Scientist: The target is a VapC family toxin from a type II toxin-antitoxin system, and the binder is a nanobody.

Target sequence: MRLLVDTHALLWWLTDNPRLSYAAEAAIADPDNDVFVSACIGYEIAYKQRLGRLPALPESLTRRLEREGIGAMPVSLGHALAAAALPGPHRDPWDRIMMAQALAEHCHVVTVDRVFADYNVPVLW

Starting nanobody: QVQLVESGGGLVQAGGSLRLSCAASGFTVSGSQAYWYRQAPGKEREWVAAIRGEEDRTEYADSVKGRFTISRDNAKNTVYLQMNSLKPEDTAVYYCYVKKGYRYWGQGTQVTVSA

Here is the predicted structure of the unmutated complex.
């Protein structure tokens, strides 16, 4: 199974936070799954850290993802154009990019947020 | 060297019991998030039970609730799964999983429940 992990789920995974659901933990942990994060959430995390809205991690996000075997999924022009074209009122550009990436790359999104299902994105929680 | 080793699997009649052990070395299971998972032939791996944190908070999948008990012995650095009232549908490879910063998987132990 191909998984695209959202920002909150990733942060809860990295910090051993029990808010991560048991199903999400099982799926990310399963060595038979291919686990990715969007490059766009790397921007979101780093920007919030710069603003003081998230604490700095003990090591860089890049090194941590490499050690966890979590792939970084680049945002292509195709992903960005598809995200803009998604029908519906949701306005968060990072969510829309992840929706488009999940559809194009055949991923389930690991997220507590039900809005992804409204856009026919498979969700795991 | 970090290692998780499962034991206690085997063949058992329906209605019987088994206790699985997961012995850890190279790190301490105290305060960790520890889980049992299982995988039946031709099926995806599924979560069975969890024990998390210093307070040993436990959770169970609906399919095993009331029959299985997860526990942790910090002195022996071991996580257990007591399986009672076993059914043929409990037949699977059982995996120990522990997360304490990093994730660690055991290699699995076979449980077979005959009718």
């Amino acid at each position: 199974m191909r998984l695209l992990v959202d920002t909150h789920a990733l942060l809860w995974w990295l910090t051993d936070n029990p808010r991560l659901s048991y199903a999400a933990e099982a799926a990310i942990a399963d060595p038979d799954n291919d686990v990715f994060v969007s490059a766009c959430i790397g921007y979101e995390i780093a920007y919030k850290q710069r603003l003081g809205r998230l604490p700095a991690l003990p090591e860089s996000l890049t090194r941590r993802l490499e050690r966890e075997g979590i792939g970084a999924m680049p945002v292509s022009l195709g992903h960005a154009l598809a995200a803009a074209a998604l029908p519906g009122p949701h306005r968060d550009p990072w969510d829309r990019i992840m929706m488009a990436q999940a559809l194009a790359e055949h991923c389930h999104v690991v997220t507590v947020d039900r809005v992804f299902a409204d856009y026919n994105v498979p969700v795991l929680w | 060297q970090v290692q998780l080793v499962e034991s206690g699997g085997g063949l058992v009649q329906a209605g019987g019991s088994l206790r699985l052990s997961c012995a850890a070395s190279g790190f301490t299971v105290s305060g960790s998030q520890a889980y049992w998972y299982r995988q039946a032939p031709g099926k995806e791996r599924e979560w069975v039970a969890a024990i998390r944190g210093e307070e040993d908070r436990t959770e169970y999948a609906d399919s095993v609730k009331g029959r299985f008990t997860i526990s942790r012995d910090n002195a022996k650095n071991t996580v257990y799964l007591q399986m009672n009232s076993l059914k043929p549908e409990d037949t699977a490879v059982y995996y120990c999983y522990v997360k304490k910063g990093y994730r660690y998987w055991g290699q699995g132990t076979q449980v077979t429940v005959s009718a």

What is the site like?

Colleague: It spans helices and adjoining loops, mixing charged, aromatic and small side chains. Every structure and outcome here is a computed prediction, unconfirmed by experiment. Numbering runs sequentially along each chain, not by an antibody scheme.

Scientist: In the binder, Ala50 in CDR2 rests on target Tyr22, while Tyr97 in CDR3 hydrogen-bonds to target Glu25 and touches Ala29. Does A50R+Y97H weaken or strengthen binding?

Colleague: It greatly weakens predicted binding, and no reliable pose emerges. Arginine may crowd Tyr22, or histidine may fall short of tyrosine's contacts; the two effects cannot be separated.

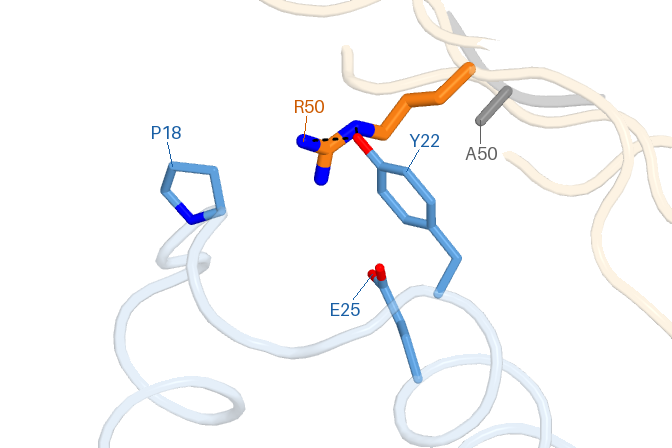
A50R near target Pro18, Tyr22 and Glu25, with the old side chain gray, the new one orange and target residues blue. In every panel, a dashed line is a polar contact in that particular model; some don't hold up in repeat predictions, and the text doesn't count them.

Scientist: Binder Tyr102 in CDR3 lies against target Arg67 and hydrogen-bonds to it. Is Y102E a gain or a loss?

Colleague: A predicted gain, so this becomes the working design. Glu102 only grazes Arg67, but its negative charge may suit that positive neighbour even without close contact.

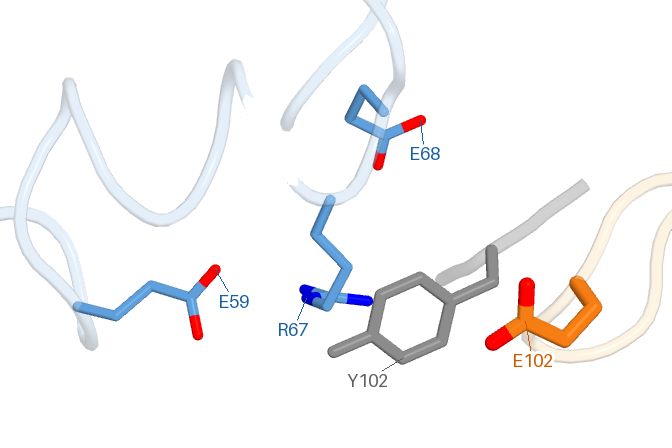
Y102E near target Glu59, Arg67 and Glu68.

Scientist: Binder Gln33 in CDR1 has no consistent target contact. After Q33H, does the nanobody bind more or less avidly?

Colleague: Apparently neither; predicted binding looks unchanged, and the replacement is not kept. Histidine also finds no lasting partner, which probably explains it.

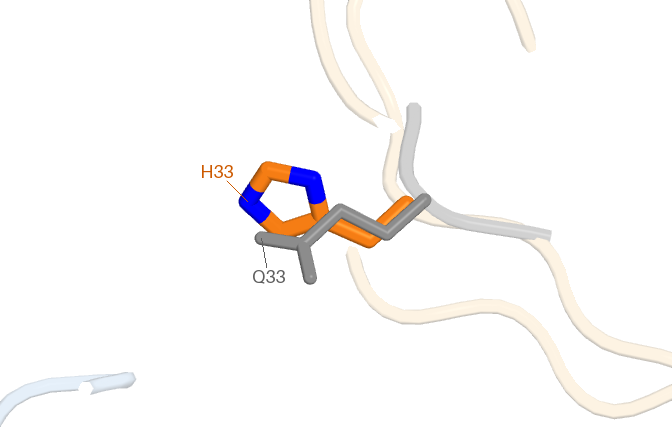
Q33H, with no target residue close enough to draw.

Scientist: Binder Tyr35 in CDR1 touches target Tyr22, and binder Tyr97 still meets Glu25 and Ala29. What is the net effect of Y35H+Y97S?

Colleague: A large net loss in predicted binding, with no dependable placement of the nanobody. Shrinking both tyrosines may remove too much packing surface.

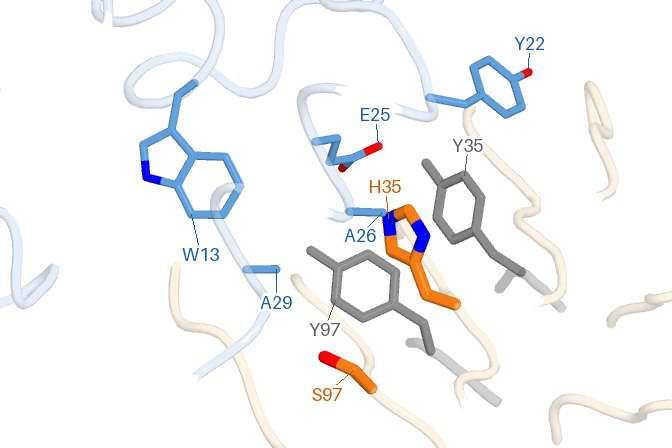
Y35H+Y97S near target Trp13, Tyr22, Glu25, Ala26 and Ala29.

Scientist: In CDR3, Tyr97 hydrogen-bonds to target Glu25, and Lys99 forms salt bridges with target Asp16 and Glu25. Any binding benefit from Y97F+K99R?

Colleague: None. It is a major predicted liability, and the pose is uncertain. Both replacements look conservative, but the missing hydroxyl, the bulkier charged group or both may fit this acidic patch poorly.

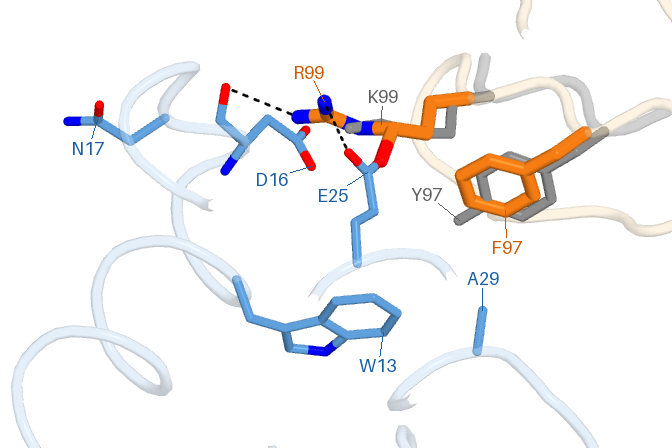
Y97F+K99R near target Trp13, Asp16, Asn17, Glu25 and Ala29.

Scientist: Binder Gln33 still lacks a partner. Arg103 in CDR3 lies against target Trp13, bonds to its backbone, and forms salt bridges with Asp16 and Glu25. Does Q33H+R103Q tighten or loosen the modelled complex?

Colleague: It tightens the modelled complex greatly, and both replacements join the working design. The pose shifts: Gln103 touches Trp13, while His33 hydrogen-bonds to Glu25 and the Asp16 backbone. Binder Tyr35 gains bonds to Glu25 and the Tyr22 backbone, though binder Tyr37 and Glu59 lose theirs to Tyr22. Since Q33H alone is neutral, removing the arginine may free the acidic residues for histidine.

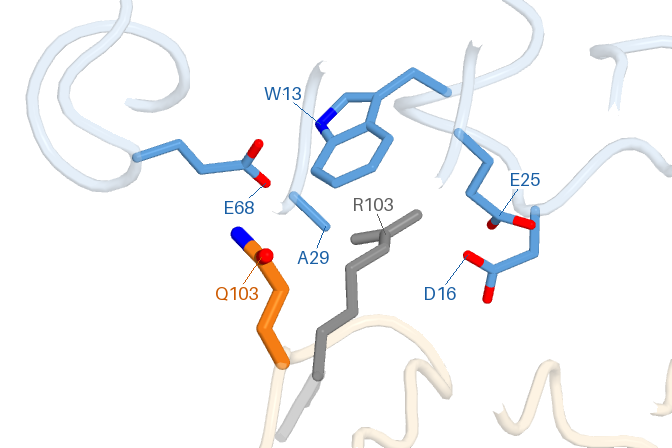
R103Q near target Trp13, Asp16, Glu25, Ala29 and Glu68.

Scientist: Arg52 in CDR2 hydrogen-bonds to the backbone of target Pro18, Leu20 and Ser21, touches Tyr22 and forms a salt bridge with Glu25. Does R52H weaken or strengthen binding?

Colleague: It sharply weakens predicted binding, leaving no trustworthy pose. Histidine probably lacks the reach and charge to engage both the backbone and Glu25.

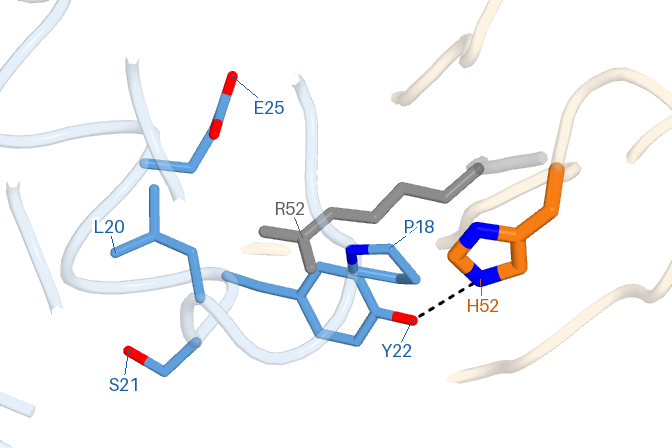
R52H near target Pro18, Leu20, Ser21, Tyr22 and Glu25.

Scientist: Binder Tyr35 sits against target Tyr22, Glu25 and Ala26, with its hydrogen bonds in place. The backbone of Gly101 in CDR3 bonds to target Asp16. Is Y35R+G101Y a gain or a loss?

Colleague: A large predicted loss. Yet Arg35 forms a salt bridge with Glu25, and Tyr101 keeps the Asp16 bond while adding others to target Glu59 and Arg64. Lost contact with Tyr22 or lost glycine flexibility might matter, but the contacts do not settle it.

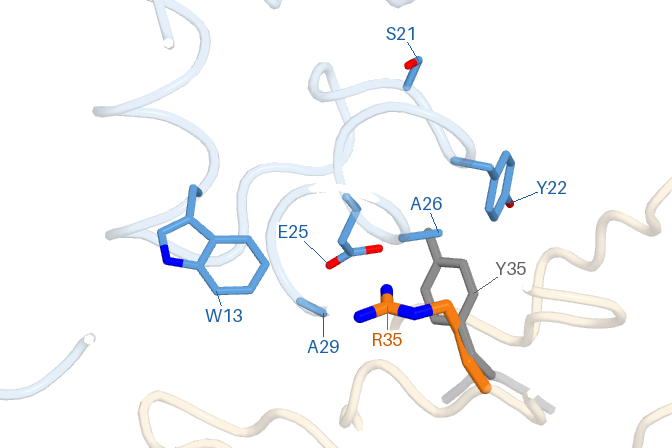
Y35R near target Trp13, Ser21, Tyr22, Glu25, Ala26 and Ala29.

Scientist: With that same Tyr35 replaced through Y35M, does the nanobody bind more or less avidly?

Colleague: Neither, by the prediction, so tyrosine stays. Methionine loses the hydrogen bonds and the Tyr22 contact but still nestles against Glu25 and Ala26, suggesting that uncharged packing is enough here.

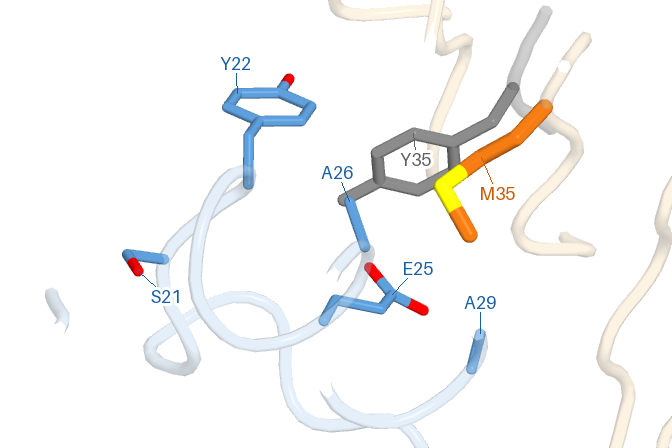
Y35M near target Ser21, Tyr22, Glu25, Ala26 and Ala29.

Scientist: Arg57 in CDR2 just brushes target Tyr22. What is the net effect of R57S?

Colleague: A net gain in predicted binding, carried into the working design. The Ser57 backbone hydrogen-bonds to Tyr22, perhaps because a smaller side chain lets the loop settle closer.

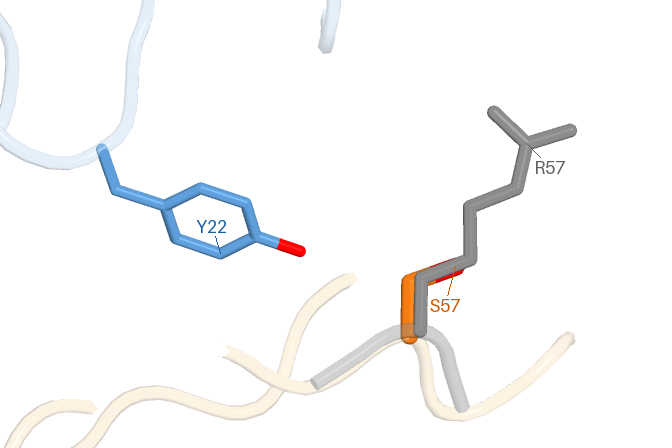
R57S near target Tyr22.

Scientist: Binder Glu59 in CDR2 touches target Tyr22. Binder Lys99 lies against Trp13, bonds to its backbone and pairs with Asp16, though close to the target's positive Arg64. Any benefit from E59W+K99F?

Colleague: None; predicted binding falls steeply, with no credible pose. Phenylalanine removes the possible repulsion but cannot supply lysine's polar bonds, and tryptophan may crowd Tyr22. Either could be responsible.

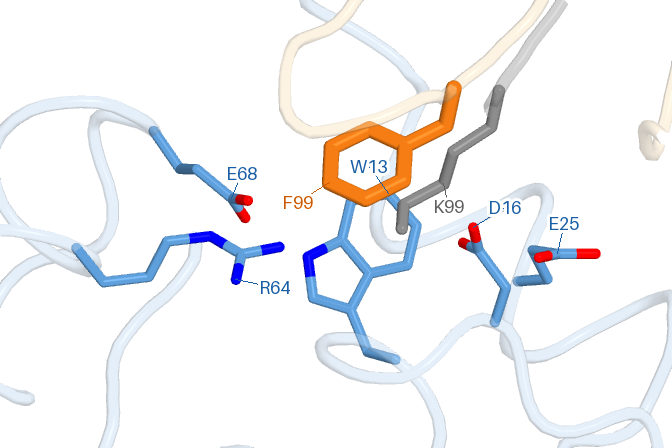
K99F laid onto the earlier design's pose, near target Trp13, Asp16, Glu25, Arg64 and Glu68.

Scientist: Binder Arg52 now bonds to the backbone of target Pro18 and Leu20, still meeting Tyr22 and Glu25. Does R52W tighten or loosen the complex?

Colleague: It loosens the modelled complex severely, and the pose is unresolved. As with histidine, a ring seems a poor substitute for arginine's charged group of hydrogen-bond donors.

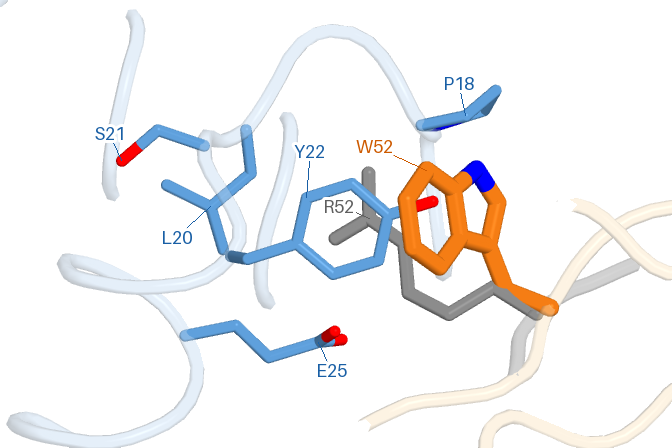
R52W laid onto the earlier design's pose, near target Pro18, Leu20, Ser21, Tyr22 and Glu25.

Scientist: Binder His33 touches and hydrogen-bonds to target Asp16 and Glu25. Does H33N weaken or strengthen binding?

Colleague: It weakens predicted binding greatly. Asparagine holds on to Glu25 but loses Asp16, so bridging them appears to matter.

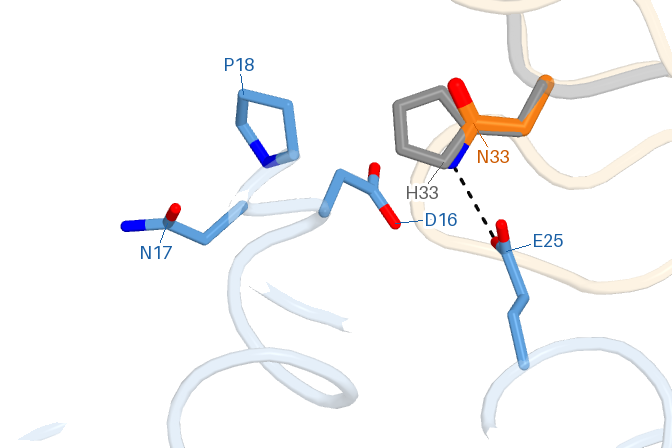
H33N near target Asp16, Asn17, Pro18 and Glu25.

Scientist: Binder Tyr97 now only rests against target Ala29. Is Y97S alone a gain or a loss?

Colleague: A large predicted loss. Serine makes no stable target contact. Elsewhere, binder Gln39 and Arg52 gain bonds to target Asp32 and Ser21 respectively, while binder Glu102 nears the like-charged target Glu59. The ring probably provides packing that those new bonds cannot replace.

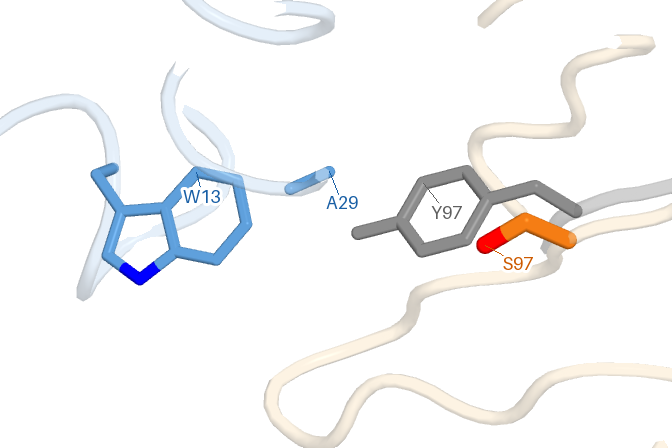
Y97S near target Trp13 and Ala29.

Scientist: Back at binder His33, which bridges target Asp16 and Glu25, does H33Q make binding more or less avid?

Colleague: Much less avid, in the prediction. Glutamine merely touches Glu25. Neither amide reproduces the bridge, which suggests that it depends on the ring's shape and the spacing of its nitrogens.

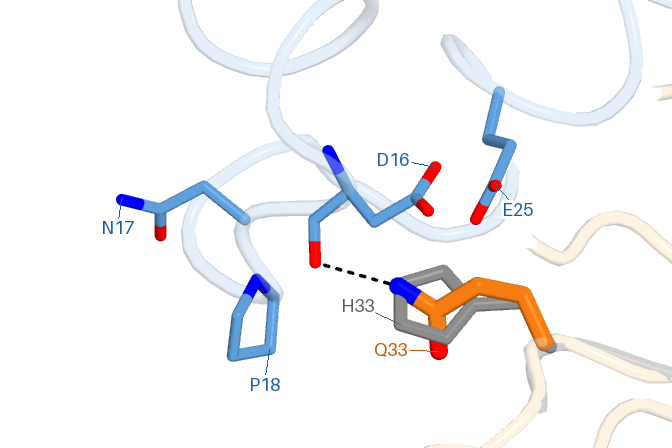
H33Q near target Asp16, Asn17, Pro18 and Glu25.

Scientist: Binder Gly101 bonds to target Asp16 through its backbone. What is the net effect of G101K?

Colleague: A large net loss in computed binding. Lys101 finds no steady partner, and the pose shifts. Binder Tyr37, Glu59 and Tyr97 regain hydrogen bonds, but His33 loses its bridge. A side chain here may disturb the loop's fit.

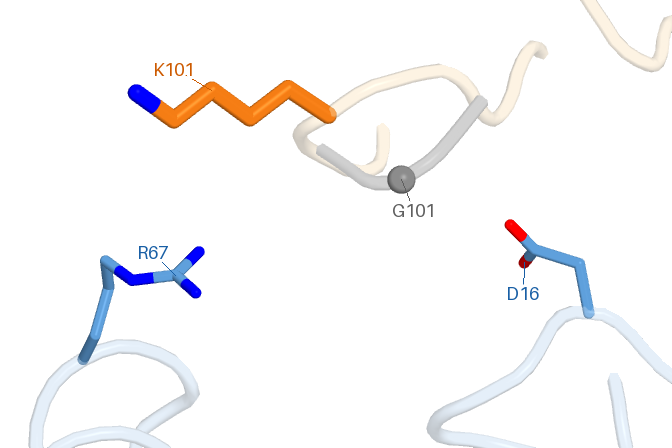
G101K near target Asp16 and Arg67.

Scientist: Binder Glu102 now forms a salt bridge with target Arg67. Any benefit from E102D?

Colleague: No predicted benefit or harm, so glutamate stays. Aspartate keeps the salt bridge, suggesting that charge matters more than length.

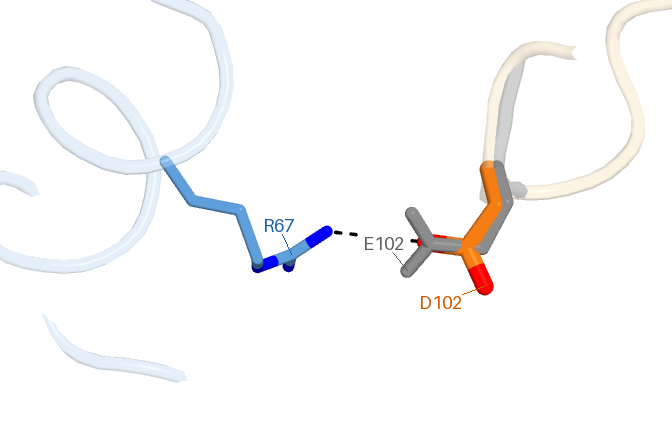
E102D near target Arg67.

Scientist: At binder Gly101, with its backbone bond to target Asp16, does G101Q tighten or loosen the complex?

Colleague: It loosens the modelled complex greatly. Glutamine keeps that bond and adds another to Asp16, so the contacts do not explain the loss. Taken with the tyrosine and lysine designs, it suggests that the loop needs glycine's small size or backbone freedom.

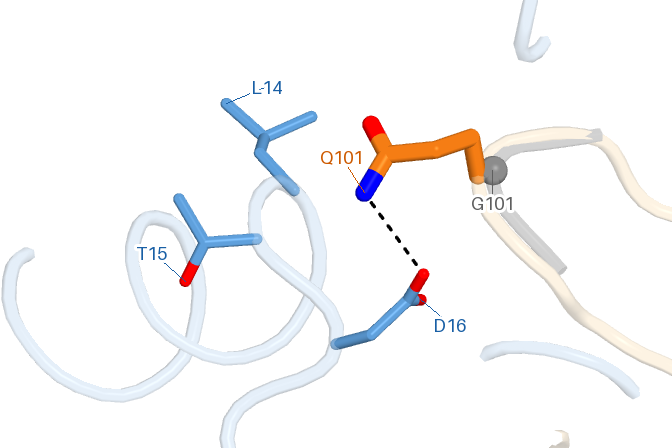
G101Q near target Leu14, Thr15 and Asp16.

Scientist: Which design comes out best overall?

Colleague: The one carrying Q33H+R57S+Y102E+R103Q. Its predicted binding is far better than the starting nanobody's, and its interface is modelled with confidence.

Final sequence: QVQLVESGGGLVQAGGSLRLSCAASGFTVSGSHAYWYRQAPGKEREWVAAIRGEEDSTEYADSVKGRFTISRDNAKNTVYLQMNSLKPEDTAVYYCYVKKGEQYWGQGTQVTVSA

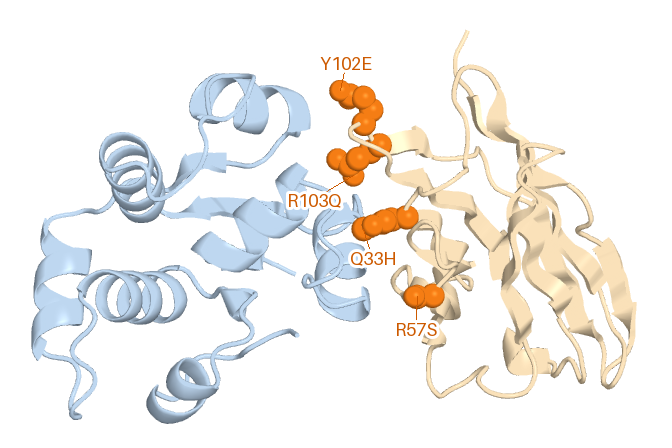
The whole final complex, with the target pale blue, the binder pale orange and side chains that differ from the start as orange spheres.

Scientist: What does this target want from a binder?

Colleague: The predictions favor precisely shaped partners for target Asp16 and Glu25. On the binder, that means histidine at 33 to bridge them, accompanied by glutamine at 103, and arginine at 52 to reach both Glu25 and the nearby backbone. Lys99 also pairs with Asp16, though no design isolates its contribution.

Around that core, they favor tyrosine at 97 against target Ala29, tyrosine or methionine at 35 against Glu25 and Ala26, a small serine at 57 beside Tyr22, and either acidic residue at 102 facing Arg67. They argue against rings at 52, amides at 33, serine at 97 and long side chains in place of Gly101, even when a replacement adds hydrogen bonds.